Designing a minibinder for a Bacteroidota methyltransferase

Target methyltransferase: MRTAIKNIVGFTYKPFLEKYLSKKRIYTYQNIKLQIPPEVFHPGFFTSTQLLLQYVQKLNLRGKNFLELGAGNGLISIYSAKQEAKVTASDINPIAIDFLKINSLENKTRINIILSDLFENIPLQAFDIIAVNPPYYKKDPQSPLDHAWYCGENGDFFFDLFRQLPRYIHTDSEVYMVLCDGCDLEMIEKAAGQSGFKLICVQIKQSLIEKNFIYKIEKR

Starting binder, 94 residues: SDKLDEDEKIQVKFILDVYYEVFFDDGGFSSSSFSSFGFGSSSAKSSLKSAFDKIKDQIQEVLDKNSEGARKKVRILLLKLALMFAFAMKAAKQ

A model of the two together, with the target as the first chain:
């Protein structure tokens, strides 16, 4: 039932979305104006990114040291800076860095913007809040090949994330990550466990085309 | 509850915008977007656009009312759109 609908929608919507994203877009989202080039547009912008933003909106951000890993077009980082957080935004994609700067300036926000693979170039600092928006998969998570892919490259991402994380948090830090239902949660929990972390689901959102989760990352 | 929240309404509107702009080219993806899906006839494009607009209007009415059962109705209408485009893409193959 839902699998059949996802397959038919995936067959037509995904190719259309790919063509839509091949053009630079300008969006105003909750009073934040974003220029989004094709190399930066996250396919989950209206699903996973929006859910993570909604969760961040519940937090006390004023005066907090806030880090976003994989900031992309800057929506969440810009929102947080408007709430007077001290924001650091990082991305591995240099085009994302360029547009983070453009979007931050256009929205009159001040953000420390760093080109970095996870924490590699982030100066050692304990952050009060860390938001993680992992790379969105371009492939349908229900395809037979997804499991092999997720165990490979995505596994390395999560193992590296949890291994590096302890140097950037203090006892009261809050770390949140958004995942979709196509993710290999068992592998991600294993990666967290190897570095002494556990995942606590703090929010679930069933959308029309996918299910998203907000996980809080805590020390065991 | 089987009603849509505001985020789901935004998702629906985005899905409609993706289909519309890519296939019918209101924003600058003119004949070339239509041609890349294999359509060669203005008459076929016009007929498909009329069908799309009808389904879009049905979706908008469901979103505006947002009564119990709205989520299921929207899923069915989105499926109808996906099938319409899947058929149109296959039929355009010459």
């Amino acid at each position: 039932m839902r699998t059949a609908i996802k397959n038919i929608v995936g067959f037509t919507y995904k190719p259309f979305l790919e063509k839509y994203l091949s053009k630079k877009r300008i969006y105003t989202y909750q009073n934040i104006k974003l220029q989004i080039p094709p190399e930066v547009f996250h396919p989950g912008f209206f699903t996973s990114t929006q859910l993570l933003l909604q969760y961040v909106q519940k937090l006390n951000l004023r005066g907090k040291n806030f880090l976003e890993l994989g900031a992309g077009n800057g929506l969440i980082s810009i929102y947080s800076a408007k709430q007077e957080a001290k924001v650091t935004a990082s991305d591995i994609n240099p085009i994302a860095i360029d547009f983070l700067k453009i979007n931050s300036l256009e929205n009159k926000t001040r953000i420390n913007i760093i080109l970095s693979d996870l924490f590699e170039n982030i100066p050692l600092q304990a952050f009060d809040i860390i938001a993680v928006n992992p790379p969105y998969y371009k492939k349908d998570p229900q395809s037979p090949l997804d499991h092999a892919w997720y165990c490979g490259e995505n596994g390395d991402f999560f193992f590296d994330l949890f291994r590096q994380l302890p140097r950037y948090i203090h006892t009261d830090s809050e770390v949140y990550m958004v995942l979709c239902d196509g993710c290999d949660l068992e592998m991600i929990e294993k990666a967290a466990g190897q570095s002494g972390f556990k995942l606590i689901c703090v929010q679930i959102k069933q959308s029309l085309i996918e299910k998203n989760f907000i996980y809080k990352i805590e020390k065991r | 509850s089987d009603k849509l929240d505001e985020d789901e309404k935004i998702q629906v509107k985005f899905i409609l915008d993706v289909y519309y702009e890519v296939f019918f080219d209101d924003g600058g993806f003119s004949s070339s977007s239509f041609s890349s899906f294999g359509f060669g006839s203005s008459s076929a494009k016009s007929s498909l656009k009329s069908a799309f607009d009808k389904i879009k209007d049905q979706i908008q009415e469901v979103l505006d009312k947002n009564s119990e059962g709205a989520r299921k109705k929207v899923r069915i209408l989105l499926l109808k759109l996906a099938l319409m485009f899947a058929f149109a893409m296959k039929a355009a193959k010459q």

The site centers on a helical stretch of the target running from Ile5 to Tyr20, largely hydrophobic and flanked by Arg2, Lys23 and Arg25. Nearby are Phe46 and the segment from Lys205 to Ile209. The binder meets this surface mainly with helices 1 and 4. All structures and binding effects described here are computed predictions, not measurements.

Step 1. Leucine in place of both Tyr19 and Glu21, with lysine in place of Arg71, is far inferior to the starting binder by the score. No reliable pose emerges. Originally, binder Tyr19 hydrogen-bonds to target Thr12 and the Tyr13 backbone, Glu21 forms salt bridges with target Lys23 and Arg25, and Arg71 bonds to the target Gln206 backbone. Leucine can supply none of these polar links, but no one mutation can be blamed.

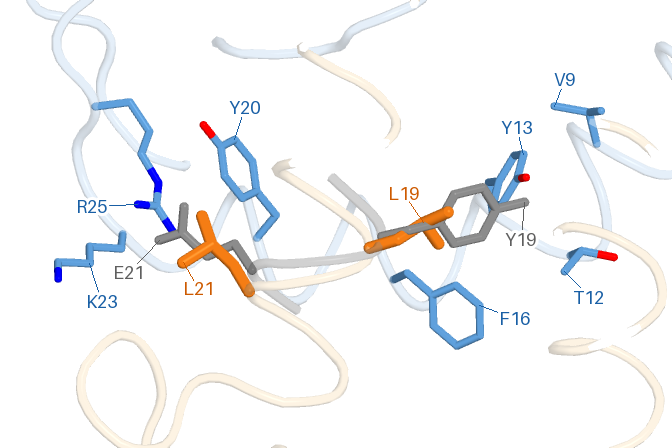
Leucine in place of binder Tyr19 and Glu21 near target Thr12, Tyr13, Lys23 and Arg25, with old side chains gray, new ones orange and target residues blue. Dashes in these pictures mark polar contacts in a single prediction; the text counts only contacts that most of the models share.

Step 2. Methionine in place of Phe14 leaves the score essentially unchanged. The ring lies against target Leu17, Tyr20 and Phe46, whereas methionine reaches Tyr27, Gly44 and Phe45. One hydrophobic contact seems to substitute for another, and the starting binder remains the current lead.

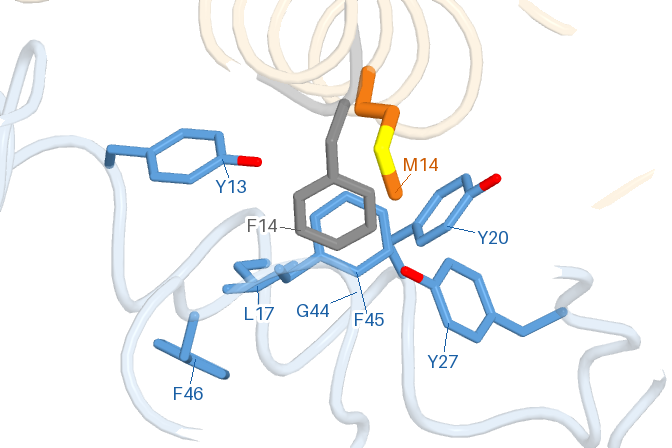
Methionine in place of binder Phe14, with target Leu17, Tyr20, Tyr27, Phe45 and Phe46.

Step 3. Glutamine in place of Arg75, with serine in place of Ala82, is superior by the score and becomes the current lead. Binder Arg75 sits near the like charge of target Arg2; neutral glutamine instead rests against target Leu208. Position 82 trades contact with target Val9 for a hydrogen bond to Thr12, which binder Tyr19 gives up. Binder Asp2 also gains a salt bridge to target Arg2. Reduced repulsion and the new bonds may each contribute.

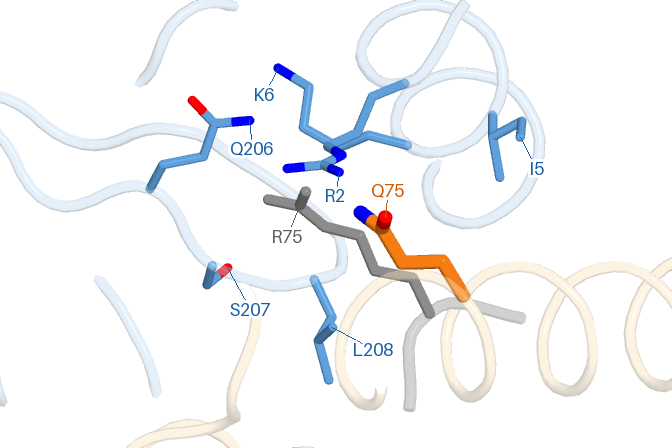
Glutamine in place of binder Arg75, with target Arg2, Ile5 and Leu208.

Step 4. With arginine in place of Glu21, the design is inferior by the score. Contact with target Tyr20 survives, but the salt bridges to Lys23 and Arg25 give way to a positive charge beside Arg25. This reversal probably explains the loss, which a new bridge from binder Asp26 to target Arg25 does not offset.

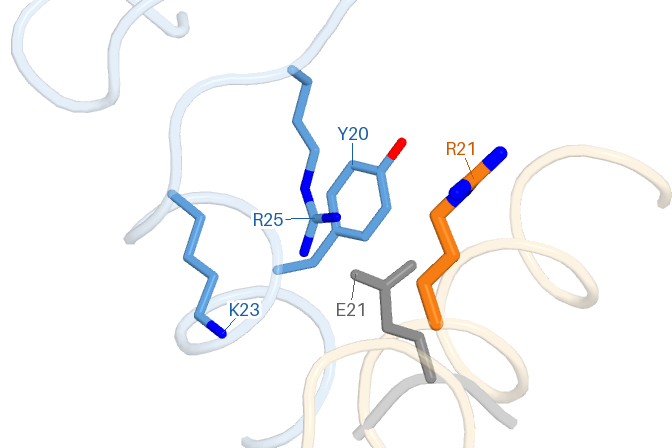
Arginine in place of binder Glu21, with target Tyr20, Lys23 and Arg25.

Step 5. Glutamine in place of Ser36, methionine in place of Leu78 and valine in place of Ser82 give a far inferior score. The binder cannot be placed with confidence. In the current lead, Ser36 only grazes target Lys19, Leu78 meets target Val9, and Ser82 bonds to target Thr12. Valine lacks the hydroxyl and adds a branch, though its effect cannot be separated from the others.

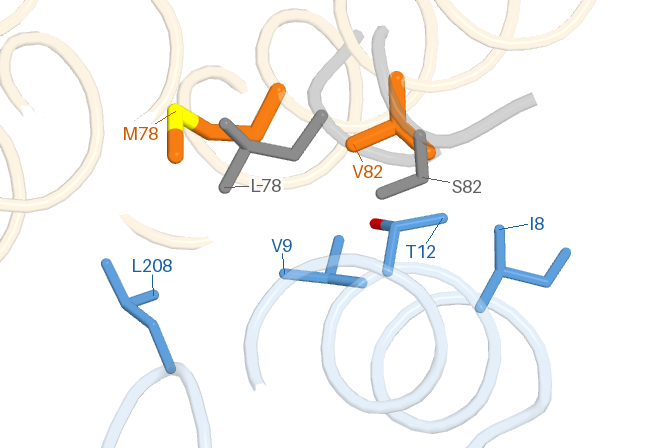
Valine in place of binder Ser82 and methionine in place of Leu78, with target Ile8, Val9, Thr12 and Leu208.

Step 6. Phenylalanine in place of Leu79 makes no real difference to the score and is not kept. Contact shifts from target Ile8 and Val9 to Ile5 and Ile8, while binder Asp2 and Gln11 lose polar links. This aliphatic patch appears to accept a ring without rewarding it.

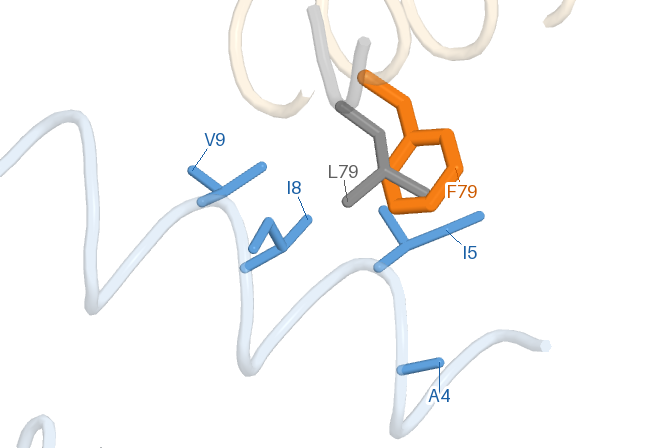
Phenylalanine in place of binder Leu79, with target Ile5, Ile8 and Val9.

Step 7. Isoleucine in place of Leu63 proves superior by the score and is carried forward. Neither side chain, in binder helix 3, makes lasting contact with the target, and binder Leu79 loses touch with target Val9. The contacts do not explain the gain; altered packing within the binder is one possibility.

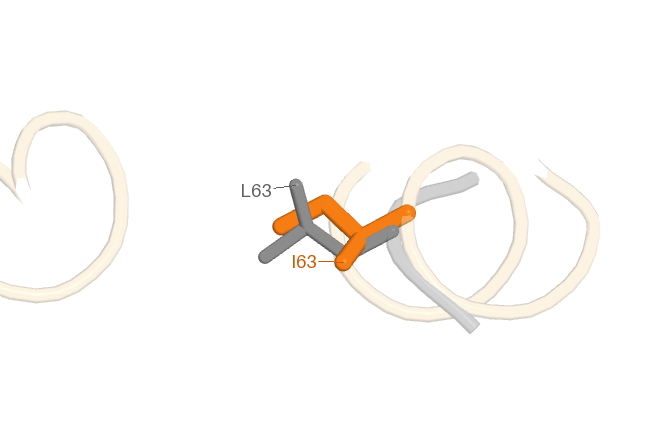
Isoleucine in place of binder Leu63, with no target residue near enough to draw.

Step 8. Isoleucine in place of Ser82 is far inferior by the score. Serine nestles against target Thr12 and hydrogen-bonds to it, whereas isoleucine touches Ile8 instead. Binder Val22 and Leu78 also lose contact with target Tyr20 and Val9, respectively, although new contacts form elsewhere. The bulky, branched side chain may fit poorly here and shift the interface.

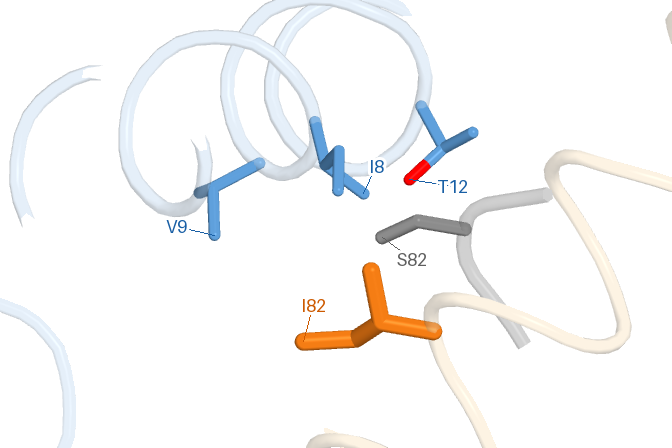
Isoleucine in place of binder Ser82, with target Ile8, Val9 and Thr12.

Step 9. The score is about level with glutamine in place of Glu8. The amide keeps contact with target Leu208 and, being a hydrogen-bond donor, can also engage the Gln206 backbone. That extra bond brings no evident advantage, so the current lead stands.

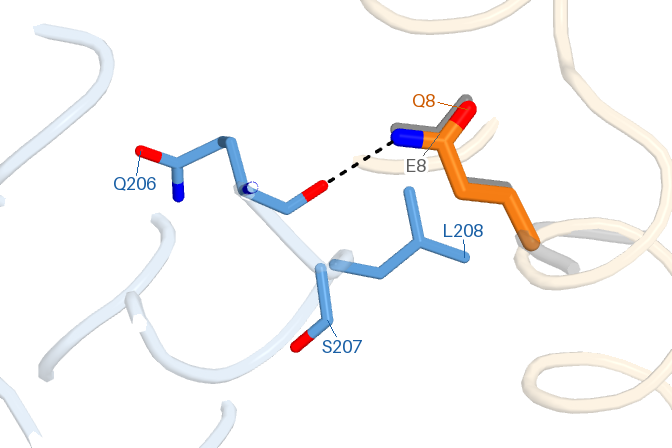
Glutamine in place of binder Glu8, with target Gln206, Ser207 and Leu208.

Step 10. Glutamine in place of Glu8, alanine in place of Val12 and isoleucine in place of Leu79 are together superior by the score. All three enter the current lead. Binder Gln8 again bonds to the target Gln206 backbone, and Ile79 keeps leucine's contacts with target Ile5 and Ile8. Ala12 largely withdraws from target Leu208, while binder Gln11 and Val74 close against that residue and Gln75 bonds to its backbone. The smaller alanine may let the loop settle between the helices, though this is not tested separately. The gain comes despite binder Ser82 losing its hydrogen bond and Asp2 its salt bridge.

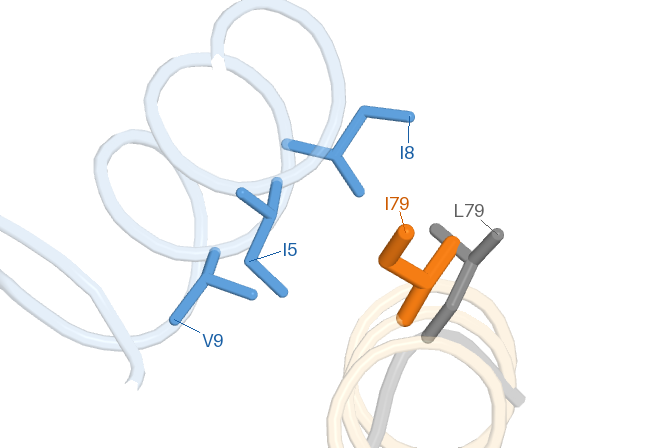
Isoleucine in place of binder Leu79, with target Ile5, Ile8 and Val9.

Step 11. Lysine in place of Leu4 yields a far inferior score. This binder loop residue only brushes target Leu208 as leucine and has no persistent contact as lysine. However, binder Asp5 loses its salt bridge to target Lys205, and Gln8 its bond to the Gln206 backbone. The added positive charge may unsettle this end of the interface, outweighing hydrogen bonds regained at target Thr12.

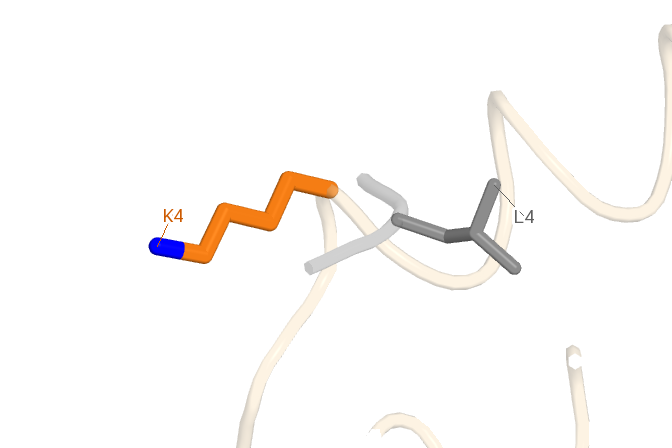
Lysine in place of binder Leu4, with the old binder laid onto the new pose and no target residue near enough to draw.

Step 12. Glycine in place of Ser36, alanine in place of Ser82 and glutamine in place of Met89 are inferior by the score. Position 36 stays clear of the target, and position 82 moves from target Thr12 to Ile8. Gln89 still meets target Phe16, but is more polar than methionine. Either interface change could matter, as could glycine's tendency to loosen a helix.

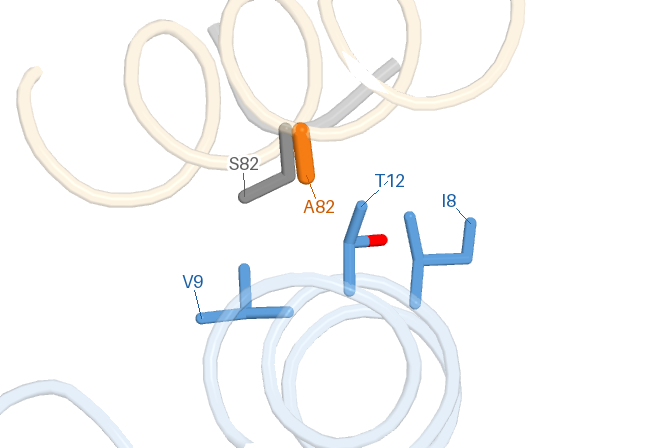
Alanine in place of binder Ser82, with target Ile8, Val9 and Thr12.

Step 13. For glutamate in place of Met89 and leucine in place of Ala91, the score is inferior. Methionine lies against target Phe16, which glutamate scarcely reaches, and position 91 has no lasting target contact in either form. A carboxylate is plausibly a poor partner for the aromatic ring, although an internal effect of Leu91 remains possible.

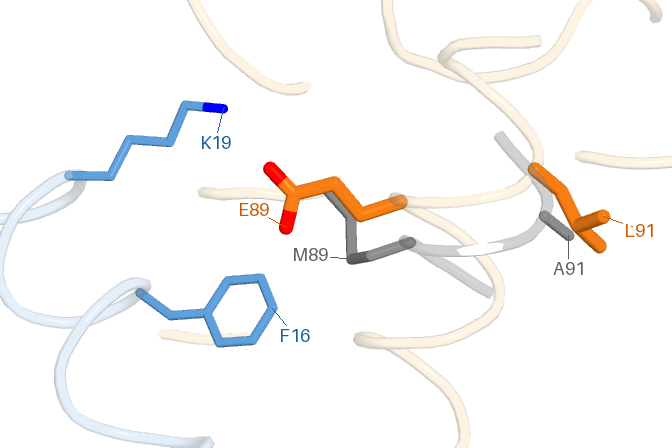
Glutamate in place of binder Met89 and leucine in place of Ala91, with target Phe16 and Lys19.

Step 14. Asparagine in place of Tyr19, with aspartate in place of Glu21, is far inferior by the score. Aspartate preserves the salt bridges to target Lys23 and Arg25 and the contact with Tyr20. Tyrosine spans target Thr12, Tyr13 and Phe16 and bonds to the Tyr13 backbone, but the short asparagine retains only Phe16. Loss of the ring is the likelier cause, though the mutations are not separated.

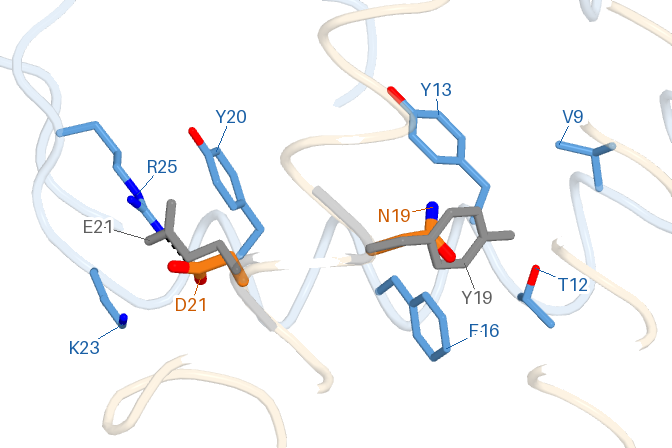
Asparagine in place of binder Tyr19 and aspartate in place of Glu21, with target Thr12, Tyr13, Phe16, Lys23 and Arg25.

Step 15. Histidine in place of Ser82 and threonine in place of Ala86 produce an inferior score. Histidine keeps contact with target Thr12, bonds to its backbone and reaches Phe16. Meanwhile, position 86 loses its faint touch on target Thr12, and binder Phe85 and Ile76 leave target Phe16 and Met1, respectively. The larger side chains may displace useful packing along helix 4.

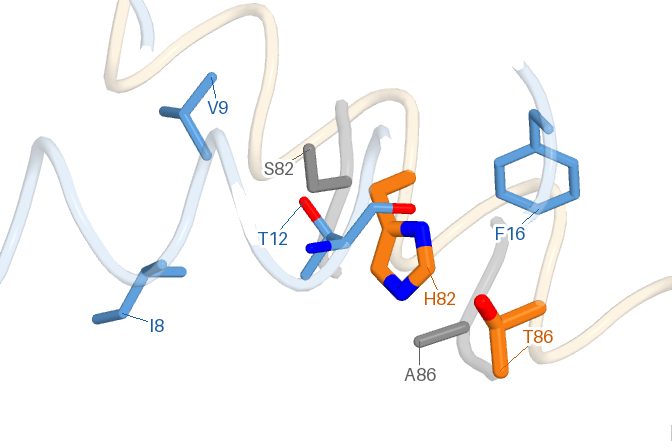
Histidine in place of binder Ser82 and threonine in place of Ala86, with target Thr12 and Phe16.

Step 16. Aspartate in place of Ser31, with phenylalanine in place of Arg71, scores about the same as the current lead. Neither is kept. Position 31 stays out of the interface. Phe71 removes a like charge near target Arg2 and lies along Gln206, Ser207 and Leu208, but binder Gln8 loses contact with target Leu208. These effects may cancel.

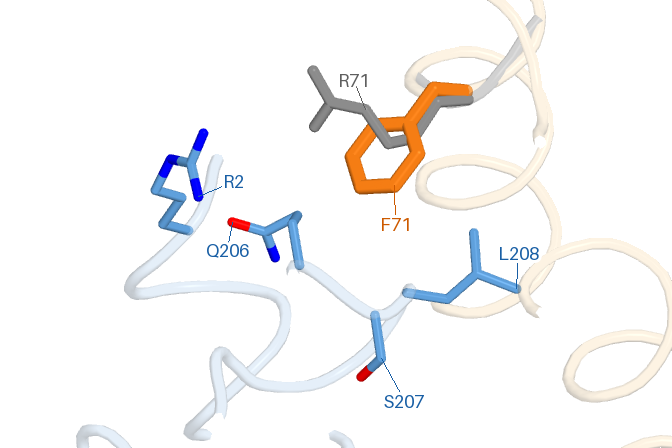
Phenylalanine in place of binder Arg71, with target Arg2, Gln206, Ser207 and Leu208.

Step 17. Leucine in place of Lys3, asparagine in place of Asp57 and phenylalanine in place of Arg71 leave the score little changed. Positions 3 and 57 make no steady target contact before or after. Phe71 again covers target Gln206 to Leu208 as binder Gln8 leaves Leu208, suggesting the same even trade. The current lead is retained.

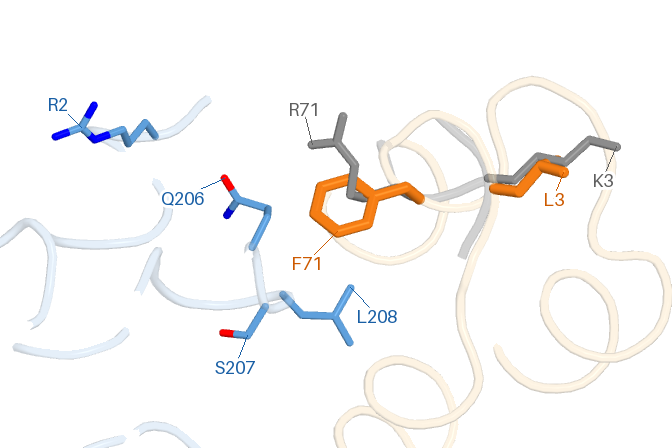
Phenylalanine in place of binder Arg71 and leucine in place of Lys3, with target Arg2, Gln206, Ser207 and Leu208.

The best design is that of step 10, far superior to the start by the score and with a confidently predicted interface. It carries the mutations to Gln8, Ala12, Ile63, Gln75, Ile79 and Ser82.

Final binder: SDKLDEDQKIQAKFILDVYYEVFFDDGGFSSSSFSSFGFGSSSAKSSLKSAFDKIKDQIQEVIDKNSEGARKKVQILLIKLSLMFAFAMKAAKQ

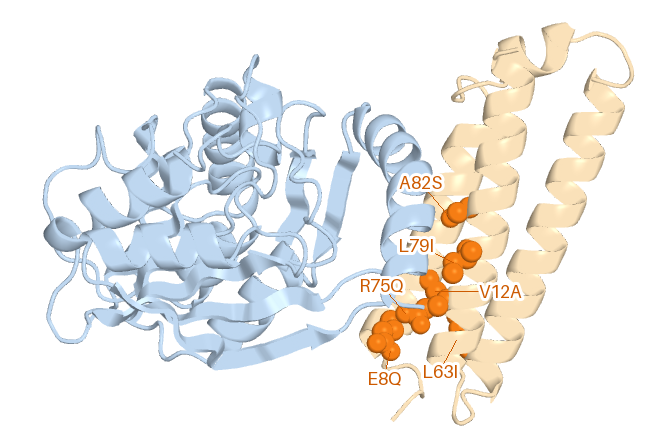
The final complex, with the target pale blue, the binder pale orange and side chains that differ from the start as orange spheres.

The predictions favor a hydrophobic face against target Tyr13, Phe16, Leu17 and Tyr20, supplied by binder Phe14, Ile15, Val18, Tyr19, Val22, Phe23, Phe85 and Met89. Methionine serves about as well at binder position 14, but every design that replaces Tyr19 or Met89 fares worse, always alongside other mutations. Target Ile5 and Ile8 suit a hydrophobic residue at binder position 79. Facing target Thr12, small, polar serine is preferred at position 82, even without a persistent hydrogen bond.

At the edges, the predictions favor acidic residues at binder position 21, facing target Lys23 and Arg25, and at positions 5 and 7, facing target Lys205. Binder glutamines at 8, 11 and 75 hydrogen-bond to the target's Gln206 to Leu208 segment, with a small alanine nearby at 12. Isoleucine is preferred at binder position 63, away from the interface. The changes to avoid, by these predictions, are arginine at binder position 21, lysine at 4 and bulk at 82, and probably a short side chain at 19 or a polar one at 89.